Interviewer: What surface of the target does this binder cover?

Designer: The target is ApaG from Betaproteobacteria. A 92-residue minibinder lies across several of its beta strands, where hydrophobic side chains sit among charged ones, and reaches the adjoining loops. All structures and binding outcomes here are computed, with no experiment behind them.

Interviewer: The target sequence is: MSNSPLTVQVEPRFLADQSSAGDGIYTFSYTITVTNTATVPMQLIARRWVINDASGHTQEVKGLGVIGQQPLLAPGESFRYTSGCRLQAPSGTMHGSYFVVSEEGERFDVPVPMFVLEADADGAAGTRVLH

The starting binder is: HGYRIEIYREGDKLVFEYDNDIGVSRNREEDSLSLYYQGEPFLQKKPATREVLERLYNIARDFLVSFEGYDEEEVDEILDELFDEVDRYLFN

I'm tempted to drop the binder mutation Glu6→Arg from the panel. Would I miss a better binder?

Designer: No, it is predicted to bind about the same. Position 6, on the binder's first strand, makes no lasting target contact with either charge. The starting sequence remains the working design, against which variants are compared.

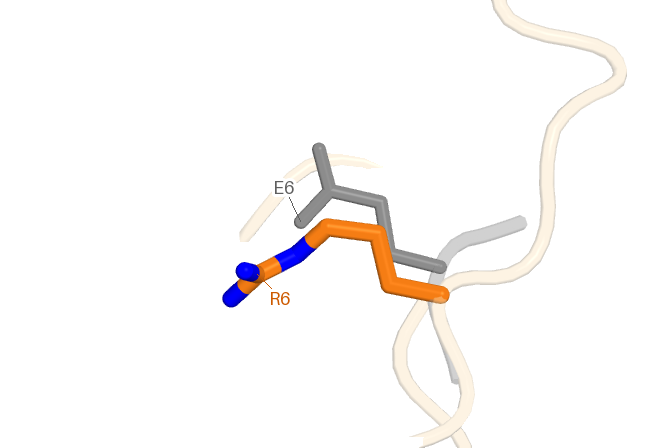
Glu6→Arg, with the old side chain gray and the new one orange; target residues, blue in close-ups, are too distant to appear here. Dashes in these pictures mark polar contacts in a single prediction; the description keeps to bonds found in a majority of the models.

Interviewer: Is it correct to say that Ser66→Gln outperforms the working design?

Designer: No, predicted performance is on par. From the binder's first helix, serine only grazes target Arg48, and the longer glutamine does no more. Ser66 stays.

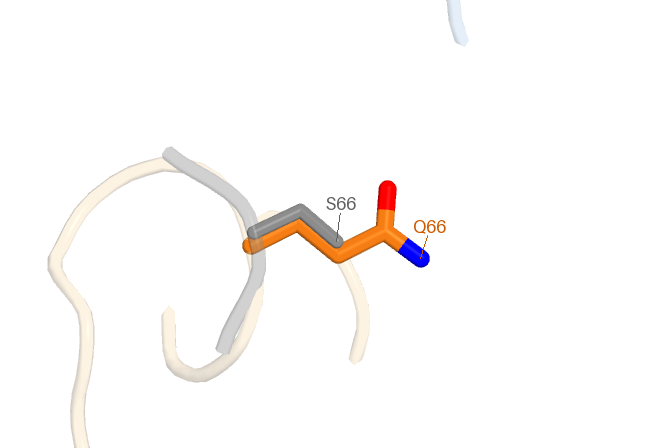
Ser66→Gln, with no target residue near enough to draw.

Interviewer: Is Leu43→Tyr tolerated without loss of affinity?

Designer: Yes, and predicted affinity even improves. Leucine, on the binder's fifth strand, merely brushes target Gln43 and Ile45, whereas tyrosine rests against target Val101. Binder Lys45 also gains a hydrogen bond to the backbone of target Glu103, though binder Phe42 loses contact with target Phe99. The larger ring probably reaches hydrophobic surface that leucine cannot. Tyr43 joins the working design.

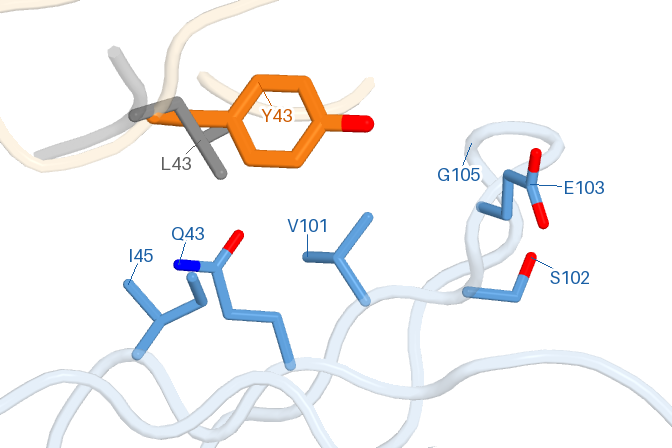
Leu43→Tyr, with target residues including Gln43, Ile45, Val101 and Glu103.

Interviewer: Suppose someone swaps in Phe42→Met. Is that an upgrade?

Designer: Yes, a predicted upgrade, and it is carried forward. Either residue on this fifth strand lies against target Ile45 and Leu64 and hydrogen-bonds through its backbone to target Gln70. Flexible methionine may settle in more easily than a rigid ring, but the contacts themselves don't explain the gain.

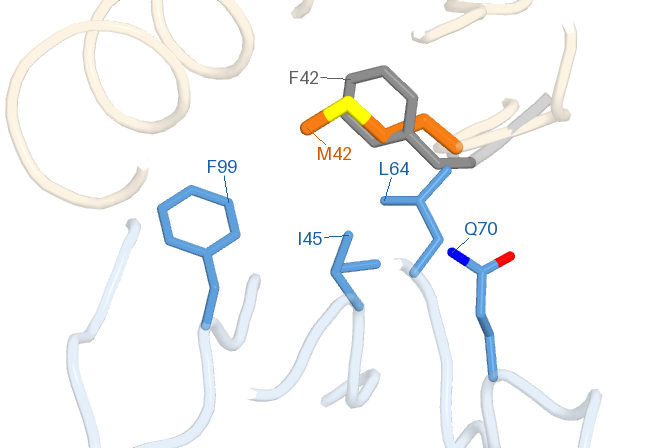
Phe42→Met, with target Ile45, Leu64, Gln70 and Phe99.

Interviewer: Would dropping Phe63→His mean missing a better binder?

Designer: No, drop it; predicted binding declines sharply. Phenylalanine, on the binder's first helix, sits against target Leu64 and Phe99, while histidine keeps only Phe99. A smaller, more polar ring seems a poor match for this greasy patch, so Phe63 stays.

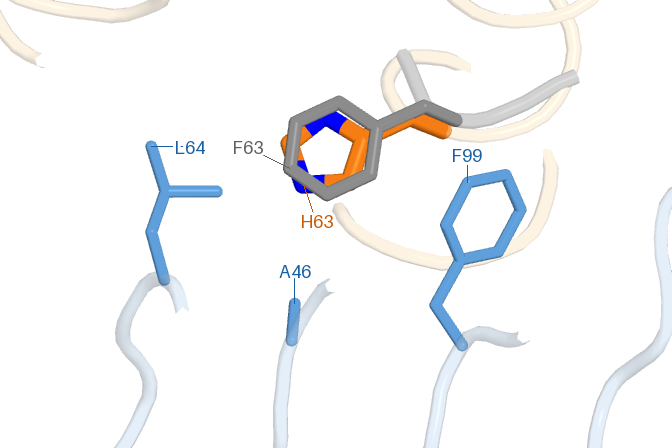
Phe63→His, with target Ala46, Leu64 and Phe99.

Interviewer: Does the Glu68→Met variant outperform the working design?

Designer: It does in the predictions, so Met68 is kept. Glutamate, on the first helix, leans on target Lys62 and forms a salt bridge with it. Methionine gives up that charge pair but still lies against the lysine, and its backbone hydrogen-bonds to it. Binder Phe63 also picks up target Ala46, and the backbone of binder Ser66 bonds to target Arg48. The helix may be seated better overall, which could outweigh the lost salt bridge.

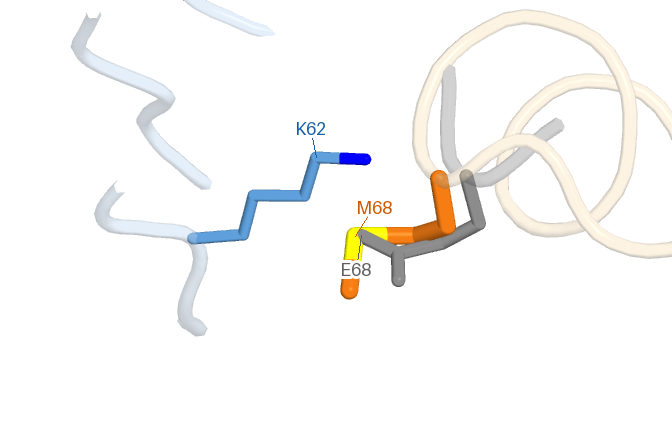
Glu68→Met, with target Lys62.

Interviewer: Can the binder take Glu40→Gly without losing affinity?

Designer: Yes, with computed affinity essentially unchanged. Both residues, on the fifth strand, only skim target Leu64. Nearby, binder Met42 trades target Leu64 for Phe99, the backbone bond to target Gln70 passes from binder Met42 to Pro41, and the bond to target Glu103 passes from binder Lys45 to Tyr43. These exchanges appear to cancel out, and Glu40 stays.

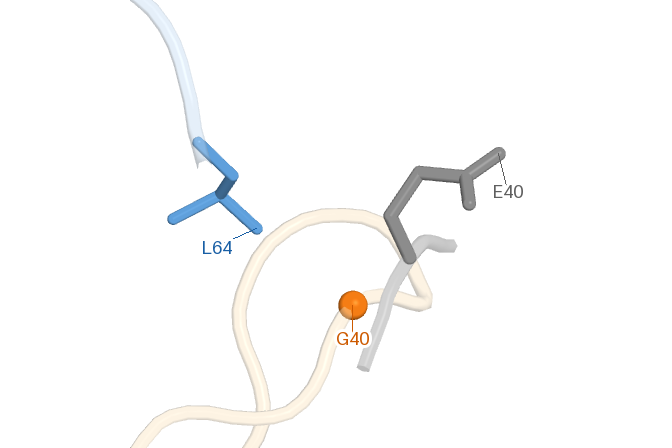
Glu40→Gly, with target Leu64.

Interviewer: Would swapping in Asp21→Leu be an upgrade?

Designer: More of a wash, by prediction. Neither residue engages the target steadily from the binder's third strand. The hydrogen bonds to target Gln70 and Glu103 again pass to binder Pro41 and Tyr43, apparently an even trade. Asp21 is retained.

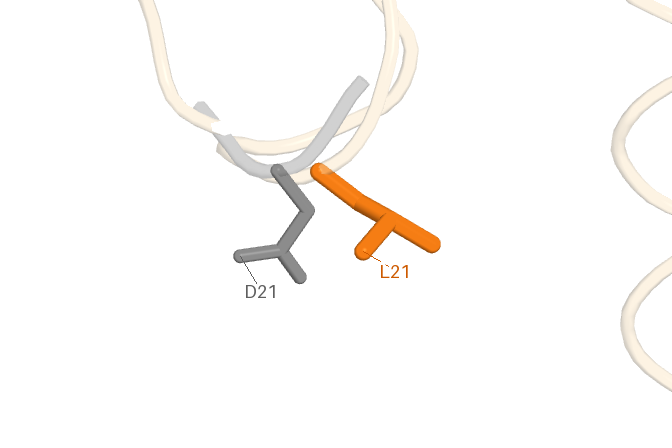
Asp21→Leu, with no target residue within drawing range.

Interviewer: If I leave out Ile59→Phe, do I miss a better binder?

Designer: No, modelled binding declines. Isoleucine, on the first helix, nestles against target Phe99, Val101 and Arg107. Phenylalanine keeps those and reaches target Ile45, but binder Met42 loses its own contact with Ile45, and binder Ser66 loses its backbone bond to target Arg48. The bulkier ring plausibly makes room for itself at its neighbours' expense. Ile59 stays.

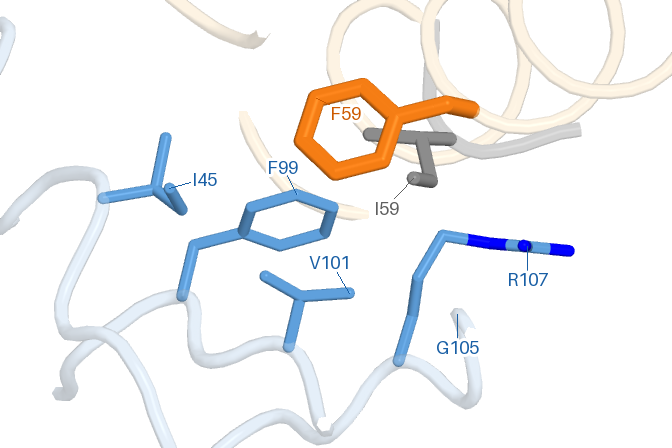
Ile59→Phe, with target Ile45, Phe99, Val101, Gly105 and Arg107.

Interviewer: Is it fair to say that Glu17→Lys beats the working design?

Designer: No, they are predicted to be level. This position on the binder's second strand has no persistent target contact before or after, so the reversed charge presumably has little to act on. The mutation is set aside.

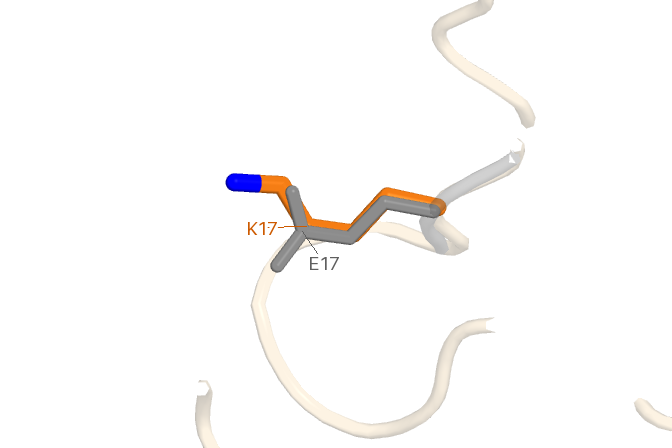
Glu17→Lys, with no target residue close enough to show.

Interviewer: Is Phe67→Glu tolerated without loss of affinity?

Designer: No, a great deal of predicted affinity is lost. From the first helix, phenylalanine spreads over target Ala46, Arg47, Arg48, Ser97, Tyr98 and Phe99, with its backbone hydrogen-bonded to Arg48. Glutamate retains only Phe99 and brings a negative charge close to target Asp109. Binder Ser66 loses its bond to Arg48 too. Lost packing and charge repulsion probably both contribute, and a new salt bridge between binder Lys45 and target Glu103 doesn't compensate. Phe67 stays.

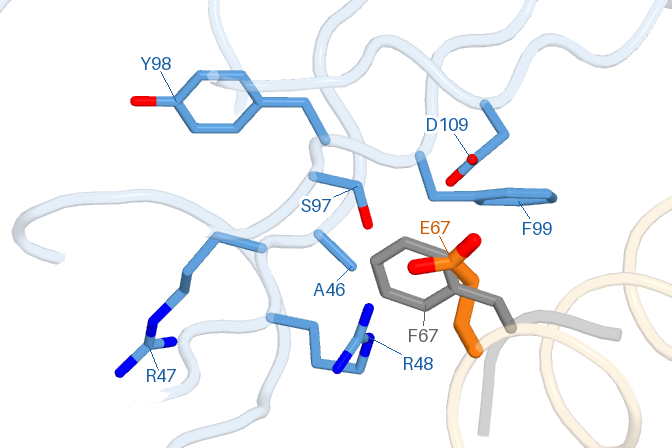
Phe67→Glu, with target Ala46, Arg47, Arg48, Ser97, Tyr98, Phe99 and Asp109.

Interviewer: Suppose Tyr89→Arg goes in. Is binding any better?

Designer: No, it is expected to be much the same. Position 89 is on the binder's second helix, where neither the aromatic ring nor the charged side chain holds a contact with the target. The working design keeps tyrosine.

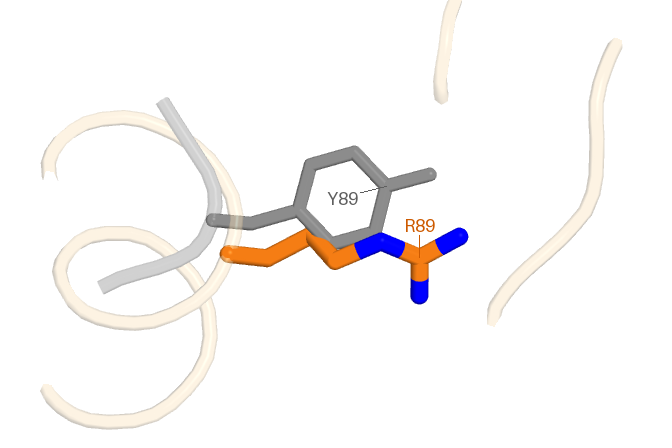
Tyr89→Arg, with no target residue near enough to appear.

Interviewer: I'm inclined to skip Ile59→Ala. Would that cost me a better binder?

Designer: No, skip it; predicted binding weakens. Alanine still meets target Arg107 but loses Phe99 and Val101, and a new contact between binder Asn58 and that arginine doesn't make up the difference. Together with the phenylalanine variant, this suggests that size matters in both directions: alanine falls short, while a ring crowds the site. Ile59 remains.

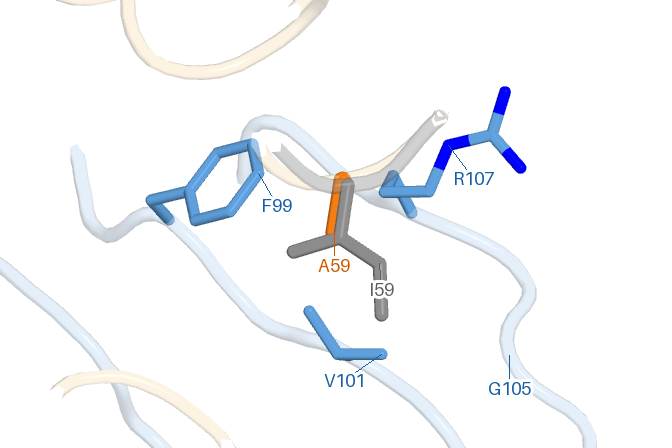
Ile59→Ala, with target Phe99, Val101, Gly105 and Arg107.

Interviewer: Does Arg55→Lys outperform the working design?

Designer: No, computed performance is on par. Arginine, on the first helix, hardly reaches the target's loop residues Glu103 and Glu104. Lysine forms a salt bridge with Glu104 and a hydrogen bond to its backbone. Those may add little because water competes for such polar groups. Arg55 stays.

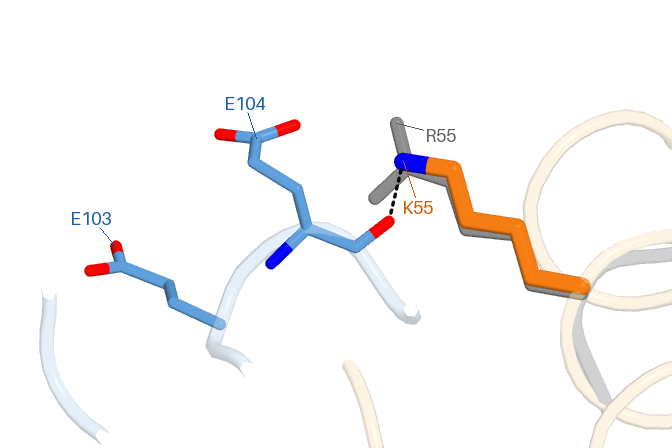
Arg55→Lys, with target Glu103 and Glu104.

Interviewer: Does affinity hold up with Asn20→Asp?

Designer: Yes, predicted affinity is about unchanged. The mutation adds a negative charge to a binder loop while keeping nearly the same shape, and neither residue has a stable partner on the target. It isn't carried forward.

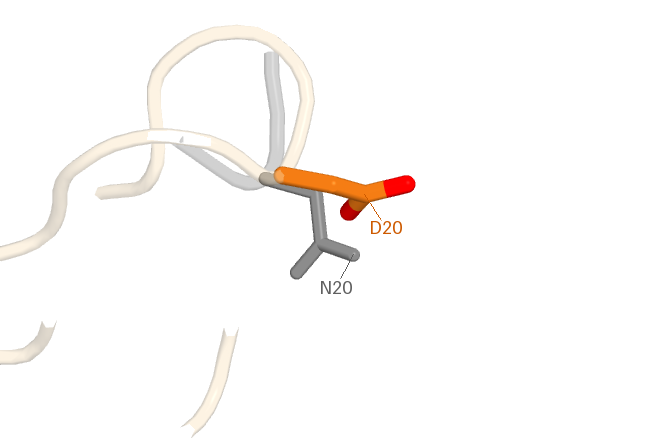
Asn20→Asp, with no target residue close enough to draw.

Interviewer: Suppose someone tries Phe63→Leu. Would that be an upgrade?

Designer: No, a large predicted downgrade. Leucine keeps target Phe99 and picks up Ile45, but gives up Ala46 and Leu64. Binder Met42 also loses target Leu64 and its backbone bond to Gln70. Binder Tyr43 settles against target Gly105 and bonds to the backbone there and at Glu103, without rescuing the variant. Since histidine also fares badly, neither hydrophobicity nor a ring alone seems sufficient. Phe63 offers both, and it stays.

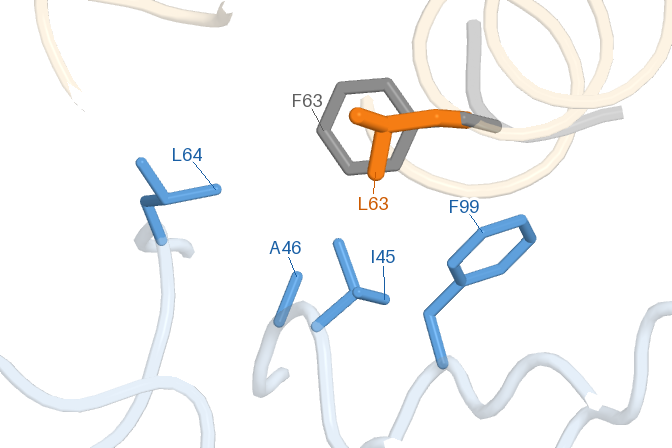
Phe63→Leu, with target Ile45, Ala46, Leu64 and Phe99.

Interviewer: Would I overlook a better binder by dropping Arg55→Gln?

Designer: No, it is modelled to bind about equally well. Arginine's glancing contact with target Glu103 and Glu104 becomes a similarly faint one with Glu104 and Gly105. With arginine, lysine and glutamine all comparable, a positive charge looks unnecessary here. The working design is unchanged.

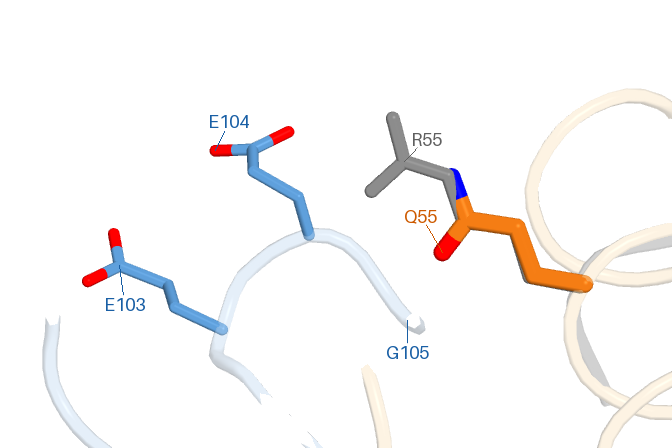
Arg55→Gln, with target Glu103, Glu104 and Gly105.

Interviewer: Which design ranks best overall?

Designer: The one carrying Phe42→Met + Leu43→Tyr + Glu68→Met. It is predicted to bind far better than the start, and its interface is modelled with confidence.

Its sequence is: HGYRIEIYREGDKLVFEYDNDIGVSRNREEDSLSLYYQGEPMYQKKPATREVLERLYNIARDFLVSFMGYDEEEVDEILDELFDEVDRYLFN

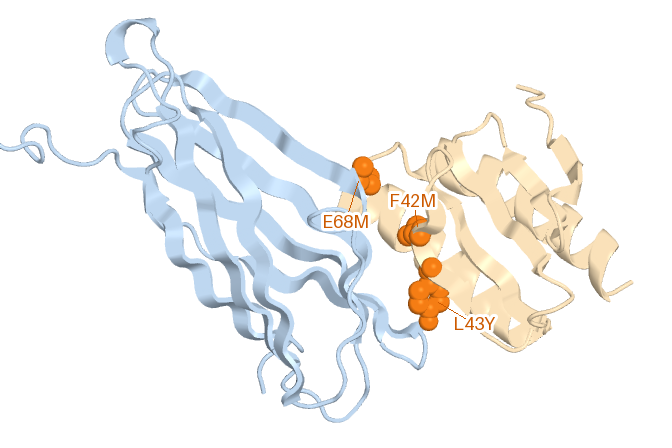
The whole final complex, with the target pale blue, the binder pale orange, and binder Met42, Tyr43 and Met68 as orange spheres.

Interviewer: So what does this target want from a binder?

Designer: The predictions favor a hydrophobic helix face gathered around target Phe99. Binder Phe63 also covers target Ala46 and Leu64, binder Phe67 spans the target strands bearing Arg48 and Tyr98, and a medium-sized hydrophobic residue, binder Ile59, reaches target Val101 and Arg107. Polar links accompany that packing: binder Asp62 forms a salt bridge with target Arg107, and the backbones of binder Ser66 and Phe67 bond to target Arg48. At binder position 68, methionine is favored over glutamate, even beside target Lys62.

The binder's strands complete the interface. Tyr37 rests on target Leu64, a flexible methionine at 42 suits target Ile45 and Leu64, a tyrosine at 43 reaches target Val101, and Lys45 bonds to the backbone of target Glu103.

For the binder, the predictions argue against smaller or more polar replacements for Phe63, an acidic residue at 67 near target Asp109, and either a tiny or a bulky side chain at 59. The mutations tried at the fringe or away from the target make little predicted difference, even when one adds a salt bridge.